# Shaping a minibinder against a bacterial GNAT family protein

The target was a bacterial protein of the GNAT family. Its site spanned several helices and adjoining loops, combining exposed leucines with many arginines and lysines.

Target sequence: MNETWLTDVTLNTGMIYLRPLEWGDREALIEAASDGELWKLWFTSVPSAETIDAYIDKALRDKEKGEALAFVVGLQETGQIIGCSRFCHADSLNKRVEIGYTWYSKSYQRTAVNSQCKLLLLSHAFEQLGAIAVEFKTHHSNERSQTAIMRLGAKHDGILRQHQKLADGSYRDTYVYSILNREWPDVKARLALKTDLAS

Starting binder, 86 residues: NEKYRVLLNFNGMSDADFDEFMRLMNAFDAADGDPARQSGIIDQIIALLRRVLPDVPDEDYREFREDMMNAPPEERMRLVLYYMFD

Modelled complex:
């Protein structure tokens, strides 16, 4: 039996916390996603009231398998849940993990929340989990996500052609990026500075 | 300013480009109340950013322009950080 690499953790800044997603978060997640009607974006993984049960079920099943750890993002001051992010596709043998399924309520987009969230998740992956690489994946047409991932300091690894079937029956190409453990000190310095400036 | 310089240097902006960028940002702030002047200055800011950051999508520059034209001075560097470096 392989030991589980991803274990429960709560990650904190003065502004936000990330903790493991639970079934009890169902209504708070629907409310958070309603700020900006985020589920209407065609290339987003944001749940709606109609999809939330399947969303949570899959997140928790993947966690039970040791393949993922989904977080809710909450405000320290109020406890309000304002989004999600996730370690996923964990490869404990090769010490590689993806950060994905990231979304925030519209009111918290273009704020310090995303940079703080990335700083917490990347610090944990590289410094506590001993990851060799952290991966990011996005749709080939999602230029904003592609640019944001590269600005974070990730490098383009390649394209998975016809990687996944979409709801409309078509197949997407997936762009794959990564940050390596040897690159993390420079990426961290950049993220920490950006986080400080955004506060 | 030094923290902004360090961050923007990490992302490919030379010291000379940073000095010109800050000059243009200050000129933009000084032109508050004059949308025609600000419109010309924001186009110069964007031309500099496109040269230094060629991977930013055209749609992001368009949205950045709109937001900068409507933002108060204290929000403007935050918009730069978000659109160009987040």
């Amino acid at each position: 039996m392989n030991e589980t690499w991803l274990t429960d953790v709560t990650l904190n800044t003065g502004m936000i916390y990330l903790r493991p997603l639970e079934w009890g978060d169902r209504e708070a997640l629907i409310e958070a996603a309603s700020d900006g009607e985020l589920w209407k974006l065609w290339f987003t993984s944001v749940p709606s009231a109609e999809t939330i049960d399947a969303y949570i079920d899959k997140a928790l099943r993947d966690k039970e398998k040791g393949e993922a750890l989904a977080f809710v993002v909450g405000l320290q001051e109020t406890g309000q849940i304002i989004g999600c992010s996730r370690f996923c596709h964990a490869d404990s043998l090769n010490k590689r993990v993806e950060i994905g399924y990231t979304w925030y309520s519209k009111s918290y987009q273009r704020t310090a929340v995303n940079s703080q969230c990335k700083l917490l998740l990347l610090s944990h992956a590289f410094e506590q989990l001993g990851a060799i690489a952290v991966e990011f994946k996005t749709h080939h047409s999602n230029e904003r996500s592609q640019t944001a991932i590269m600005r974070l300091g990730a490098k383009h690894d390649g394209i998975l052609r016809q990687h996944q079937k979409l709801a409309d029956g078509s197949y997407r190409d997936t762009y794959v990026y990564s940050i390596l453990n040897r690159e993390w000190p420079d990426v961290k310095a950049r993220l920490a500075l950006k986080t400080d400036l955004a506060s | 300013n030094e923290k902004y310089r360090v961050l923007l240097n990490f992302n490919g902006m030379s010291d000379a480009d940073f000095d010109e960028f800050m000059r243009l940002m200050n000129a933009f702030d000084a032109a508050d109340g004059d949308p025609a002047r600000q419109s010309g200055i924001i186009d110069q800011i964007i031309a500099l950013l496109r040269r230094v950051l060629p991977d930013v999508p055209d749609e992001d520059y368009r949205e950045f322009r709109e937001d900068m034209m409507n933002a108060p001075p204290e929000e403007r560097m935050r918009l730069v950080l978000y659109y160009m470096f987040d």

Binding was never measured, and all structures and outcomes here were computed predictions. Each design made one or two swaps in the template, meaning the best binder up to that point. Below, residues numbered above 100 belong to the target, and the rest to the binder.

## Helix 1 and the binder's C-terminal end

The first design made F10S and N11Y in helix 1, where Phe10 rested against the target's Arg190 and Asn11 only grazed Arg151 and Arg190. If both swaps were made, the prediction ran, binding would be greatly improved, and this design became the template. Ser10 formed a backbone hydrogen bond with Arg190, while Tyr11 lay against both arginines and hydrogen-bonded to Arg190 and the Arg151 backbone. Tyrosine's reach may have outweighed Asp86 losing its salt bridge to Lys194, although neither swap was tested alone.

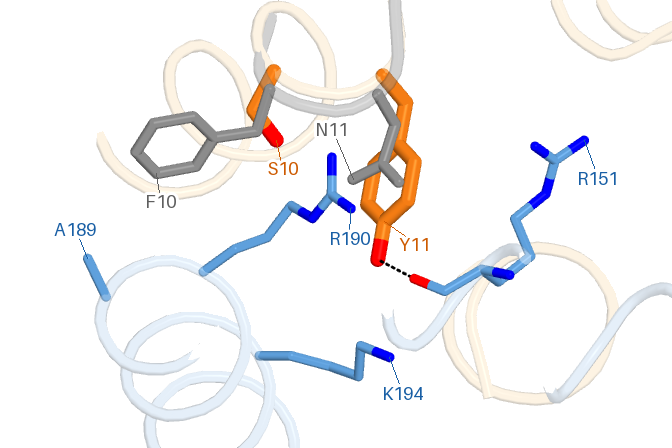
N11Y and F10S beside target Arg151, Arg190 and Lys194, with old side chains gray, new ones orange and target residues blue. Throughout, dashed lines are the polar contacts of just the one model drawn; the description keeps to bonds found in a majority of the models.

L81P and F85R changed Leu81 in helix 5, which touched Leu197 and Ala198, and Phe85 in the terminal loop, which had a backbone hydrogen bond to Lys194. Predicted binding under these swaps was severely impaired. The binder could not be placed with confidence, possibly because proline disrupted the helix or arginine was repelled by the basic site.

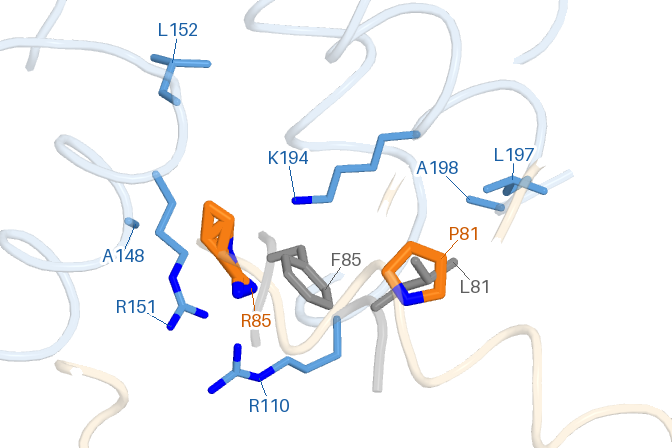
F85R and L81P near target Arg151, Lys194, Leu197 and Ala198.

K3N and L7W altered helix 1. Lys3 lay against Leu193 and Leu197 and paired with Asp196, while Leu7 nestled among Arg190, Leu193, Lys194 and Leu197. The pair probably impaired binding, according to the model. Trp7 kept the leucine's partners, but Asn3 reached only Leu193, and Tyr11 lost its hydrogen bond to Arg190. The shorter reach at position 3 or the bulk at 7 may have been responsible.

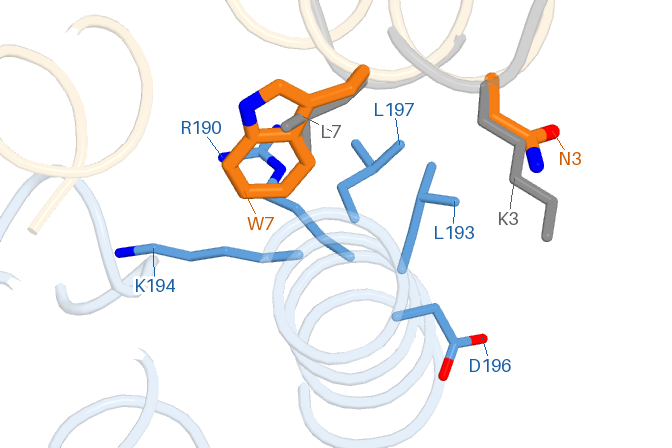
L7W and K3N with target Leu193, Lys194, Asp196 and Leu197.

Y4F and D86H replaced Tyr4, which leaned on Leu197, and the terminal Asp86, which hydrogen-bonded to Asn114. In silico, the swaps lowered affinity sharply. Phe4 hardly met Leu197, and His86 only brushed Gln109, Asn114 and Ala148. Removing an acidic side chain from such basic surroundings was one plausible cost.

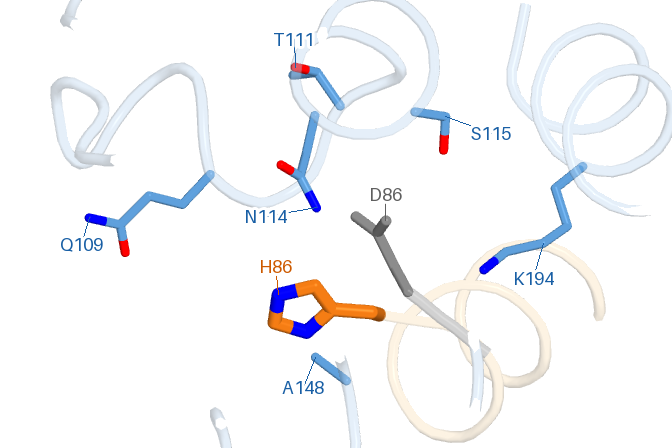
D86H near target Gln109, Asn114 and Ala148.

Another design paired Y4F, at the Leu197 contact, with M84E in helix 5, where Met84 skimmed Arg151. Its computed binding showed a loss relative to the template. Phe4 stayed on Leu197, and Glu84 gained a salt bridge and a backbone hydrogen bond with Arg151. These apparently did not offset losses elsewhere, including the Leu7 contact and Tyr11 hydrogen bond with Arg190.

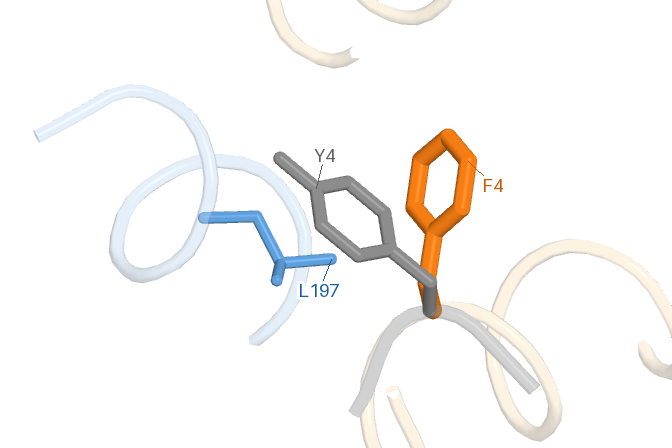
Y4F beside target Leu197.

## Helices 4 and 5 and the helix 1 face

L7E and E63R changed Leu7, in its niche by Leu193 and Leu197, and Glu63 of helix 4, which formed a salt bridge with Arg144. In this binder, the swaps greatly reduced predicted binding. No reliable binding mode emerged. A charge on a greasy patch and an arginine facing another arginine were both likely liabilities.

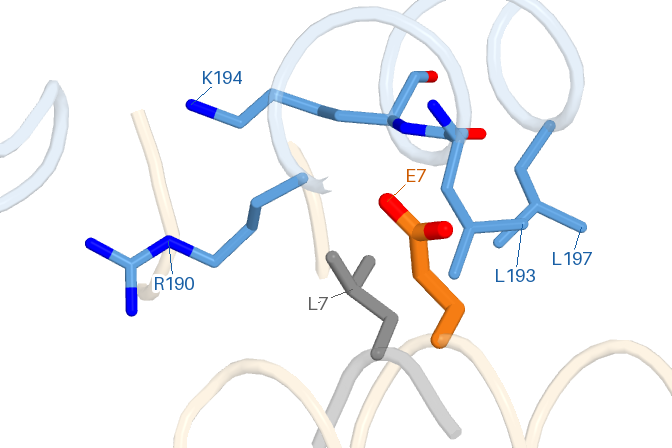
L7E laid onto the earlier design's pose, with target Arg190, Leu193, Lys194 and Leu197.

Y82D and M84D put two acids into helix 5, where Tyr82 lay on Arg110 and Met84 lightly met Arg151. Had these swaps been made, binding would be expected to suffer badly. Asp82 touched Arg110 and Thr111, and Asp84 paired with Arg151, but Tyr11 lost its hydrogen bonds to Arg151 and Arg190. As with Glu84, a new salt bridge may have come at Tyr11's expense.

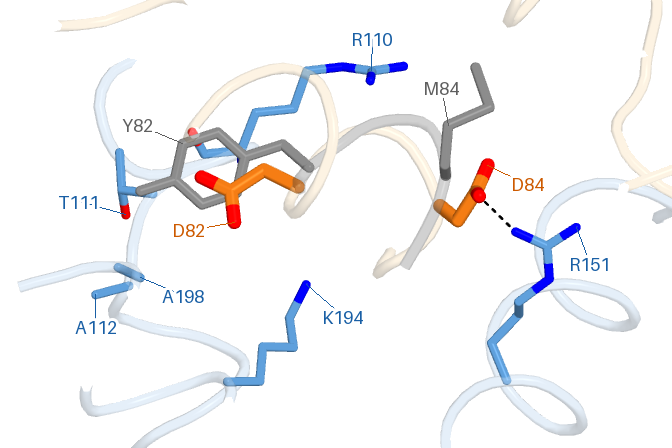
Y82D and M84D near target Arg110, Thr111 and Arg151.

E63F and D86E replaced the binder's salt-bridge partner for Arg144 and its hydrogen-bond partner for Asn114. Modelled binding under this pair was much weaker. Phe63 found no lasting contact, and Glu86 made only glancing ones. The lost charge at 63 could have mattered, as could a poorer fit of the longer acid at 86.

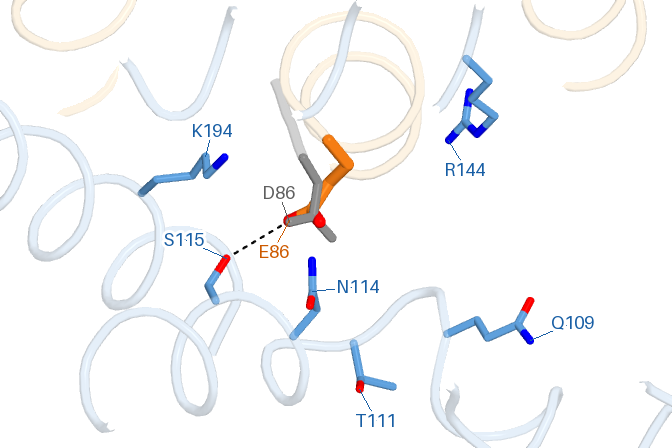
D86E among target Asn114, Ser115, Arg144 and Lys194.

D60L and F85Y changed Asp60 of helix 4, salt-bridged to Arg144, and Phe85, with its backbone bond to Lys194. By prediction, they probably improved binding, and the design became the template. Leu60 rested on Arg144, and Tyr85 kept the backbone bond. Tyr11 now touched Lys194, while Tyr83 and Asp86 gained backbone hydrogen bonds to Arg151, suggesting that the binder's tail had settled more closely.

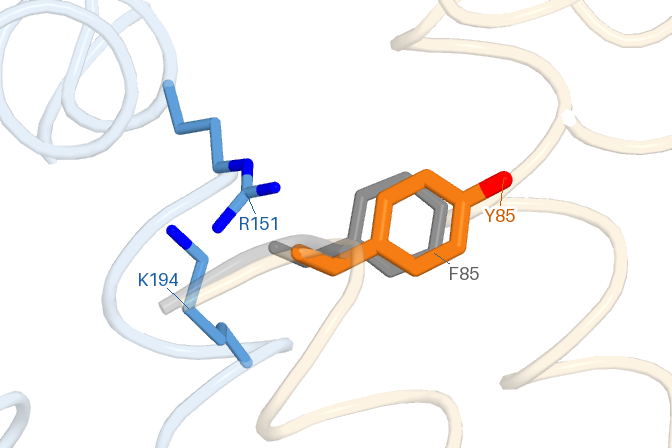
F85Y beside target Arg151 and Lys194.

## Around target Arg151 and the leucine patch

Y4Q and Y11E replaced two helix 1 tyrosines. Tyr4 covered Leu197, while Tyr11 lay among Arg151, Arg190 and Lys194, hydrogen-bonding to Lys194 and the Arg151 backbone. In silico, affinity fell steeply. The complex had no trustworthy arrangement, which hinted that a complementary charge could not make up for losing both rings.

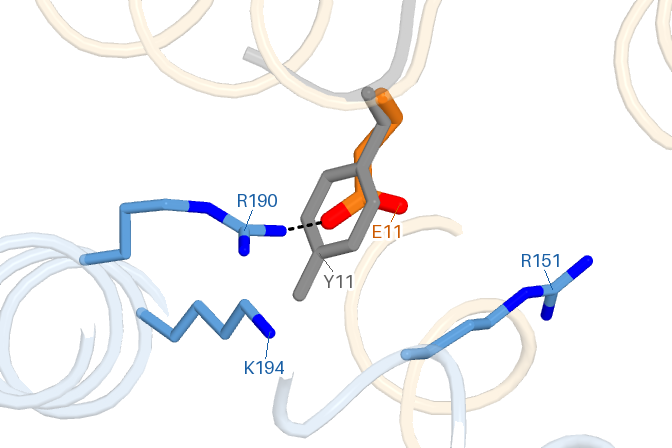
Y11E with target Arg151, Arg190 and Lys194.

M84W alone enlarged Met84, which in this template had a backbone hydrogen bond to Arg151. When binding was computed, the result was a large loss against the template. Trp84 kept that bond, but Tyr11 no longer pressed on Lys194, and Asp86 lost its backbone bond to Arg151. The bulky indole may have unsettled the surrounding contacts.

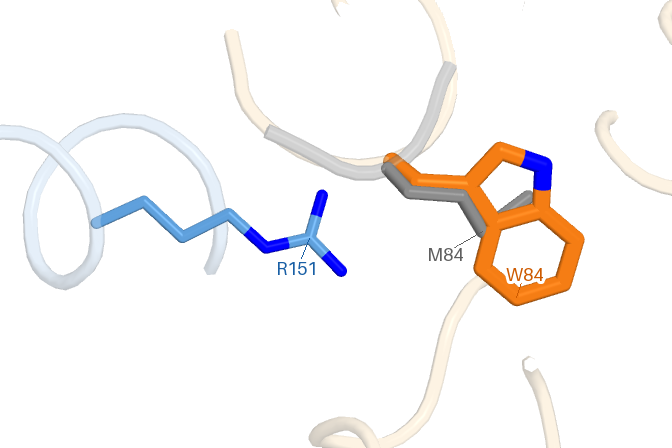
M84W beside target Arg151.

Y11N and E63Q put amides in place of Tyr11, in its basic cradle, and Glu63, paired with Arg144. In this binder, they were predicted to reduce binding drastically. The binder's placement became uncertain, plausibly because aromatic packing and a salt bridge were removed together.

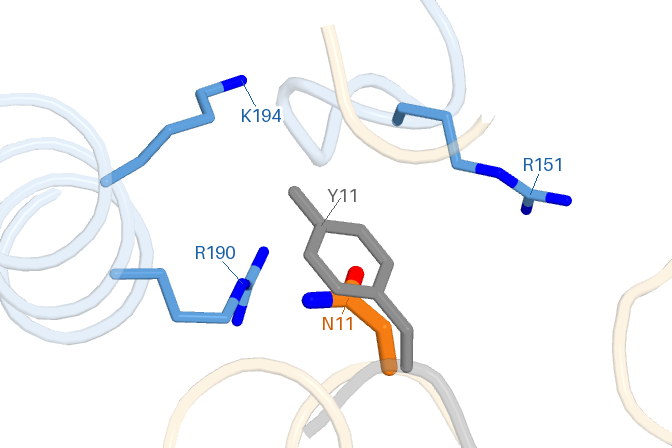
Y11N with target Arg151, Arg190 and Lys194.

K3V and V6L changed Lys3, which met Leu193, Asp196 and Leu197, and Val6, which touched Leu193. If they were made, the model indicated, binding would be heavily compromised. Val3 reached only Leu197, and Leu6 had no stable partner. Added hydrophobicity seemed no substitute for side chains that fitted the patch.

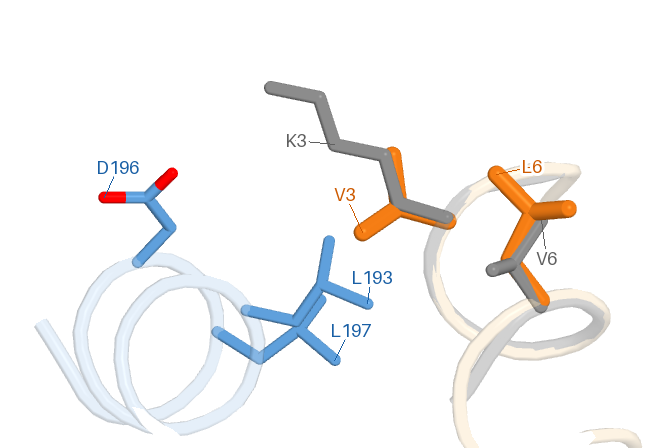
K3V and V6L near target Leu193, Asp196 and Leu197.

## Around target Arg110 and Asn114

Y82N shortened Tyr82 of helix 5, which lay against Gln109 and Arg110. Predicted binding under this single swap was improved, and it was carried into the template. Asn82 touched Arg110 and Thr111 and hydrogen-bonded to the Ala198 backbone. Glu63 gained a salt bridge to Arg110 and Arg78 reached Ala198 and Ser199, though helix 1 shed some contacts, including the Lys3 salt bridge. The smaller amide probably let helix 5 sit closer.

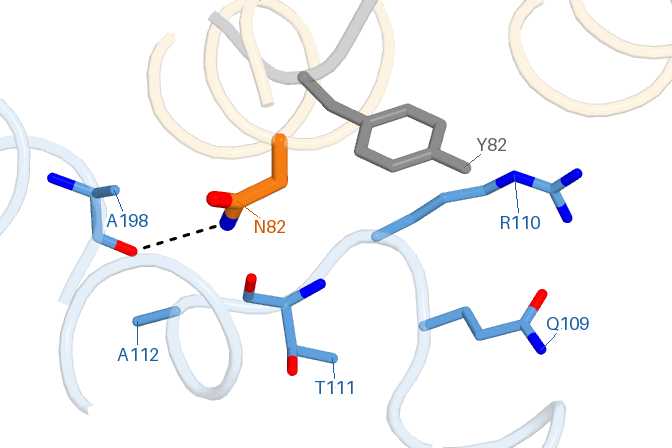
Y82N among target Arg110, Thr111 and Ala198.

Y4F and D86H were then applied to this template, where Tyr4 still met Leu197 and Asp86 bonded with Asn114, Arg151 and Lys194. The pair probably impaired binding, as modelled. Phe4 held Leu197, and His86 touched Asn114, kept the backbone bond to Arg151 and bonded to the Gln109 backbone. The Lys194 salt bridge was gone, a likely cost, although the missing tyrosine hydroxyl could also have contributed.

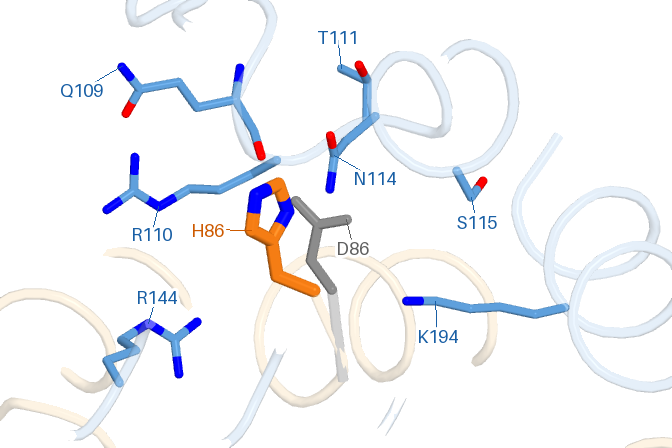
D86H near target Gln109, Asn114 and Lys194.

P57Q and L60D changed loop residue Pro57, which rested on Arg144, and Leu60, now against Arg110. In silico, affinity was about the same, and the template was kept. Gln57 made no consistent contact, while Asp60 formed salt bridges with both arginines, so gain and loss may have cancelled.

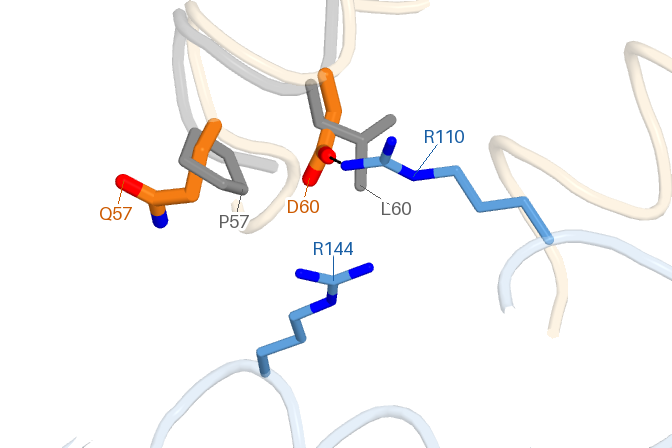
L60D and P57Q with target Arg110 and Arg144.

N82G and Y85Q replaced Asn82, which linked Arg110, Thr111 and Ala198, and Tyr85, which lay on Arg151 and had its backbone bond to Lys194. The computed result for binding was a large loss relative to the template. No dependable complex was obtained. Glycine may have loosened helix 5, and glutamine offered Arg151 no ring.

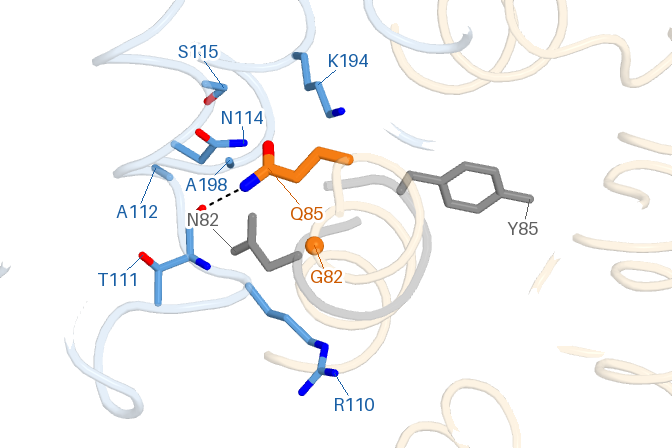
Y85Q and N82G near target Arg110, Thr111, Lys194 and Ala198.

## The whole interface

The best design carried F10S, N11Y, D60L, Y82N and F85Y, and its predicted binding was far better than that of the start.

Final sequence: NEKYRVLLNSYGMSDADFDEFMRLMNAFDAADGDPARQSGIIDQIIALLRRVLPDVPDELYREFREDMMNAPPEERMRLVLNYMYD

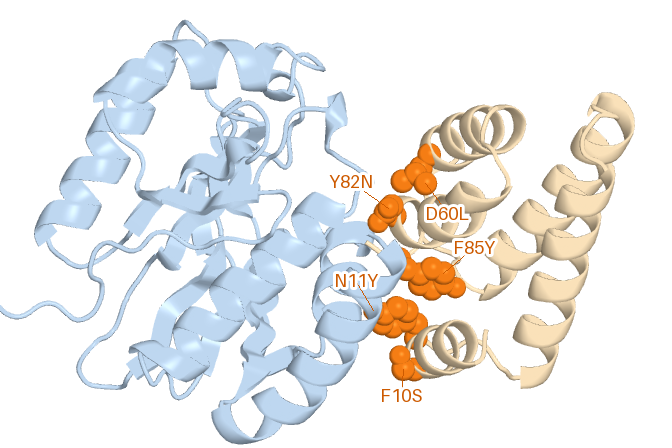
The final complex, with the target pale blue, the binder pale orange and side chains that differ from the start as orange spheres.

The predictions favored a binder that covered the target's Leu193 and Leu197 with Lys3, Tyr4, Leu7 and Leu81, and set a tyrosine at position 11 among Arg151, Arg190 and Lys194. They also favored an aromatic ring at 85, a small hydrogen-bonding amide at 82, glutamate at 63 facing Lys106 and Arg110, and aspartate at 86 for Asn114 and Lys194. Positions 57 and 60 appeared more tolerant. Most of these preferences came from paired swaps, since only Y82N and M84W were tested alone.

The predictions argued against charge or bulk at 7, proline or glycine in helix 5, and replacing Met84 with tryptophan or an acid. Even on this basic surface, an added salt bridge did not ensure a better design.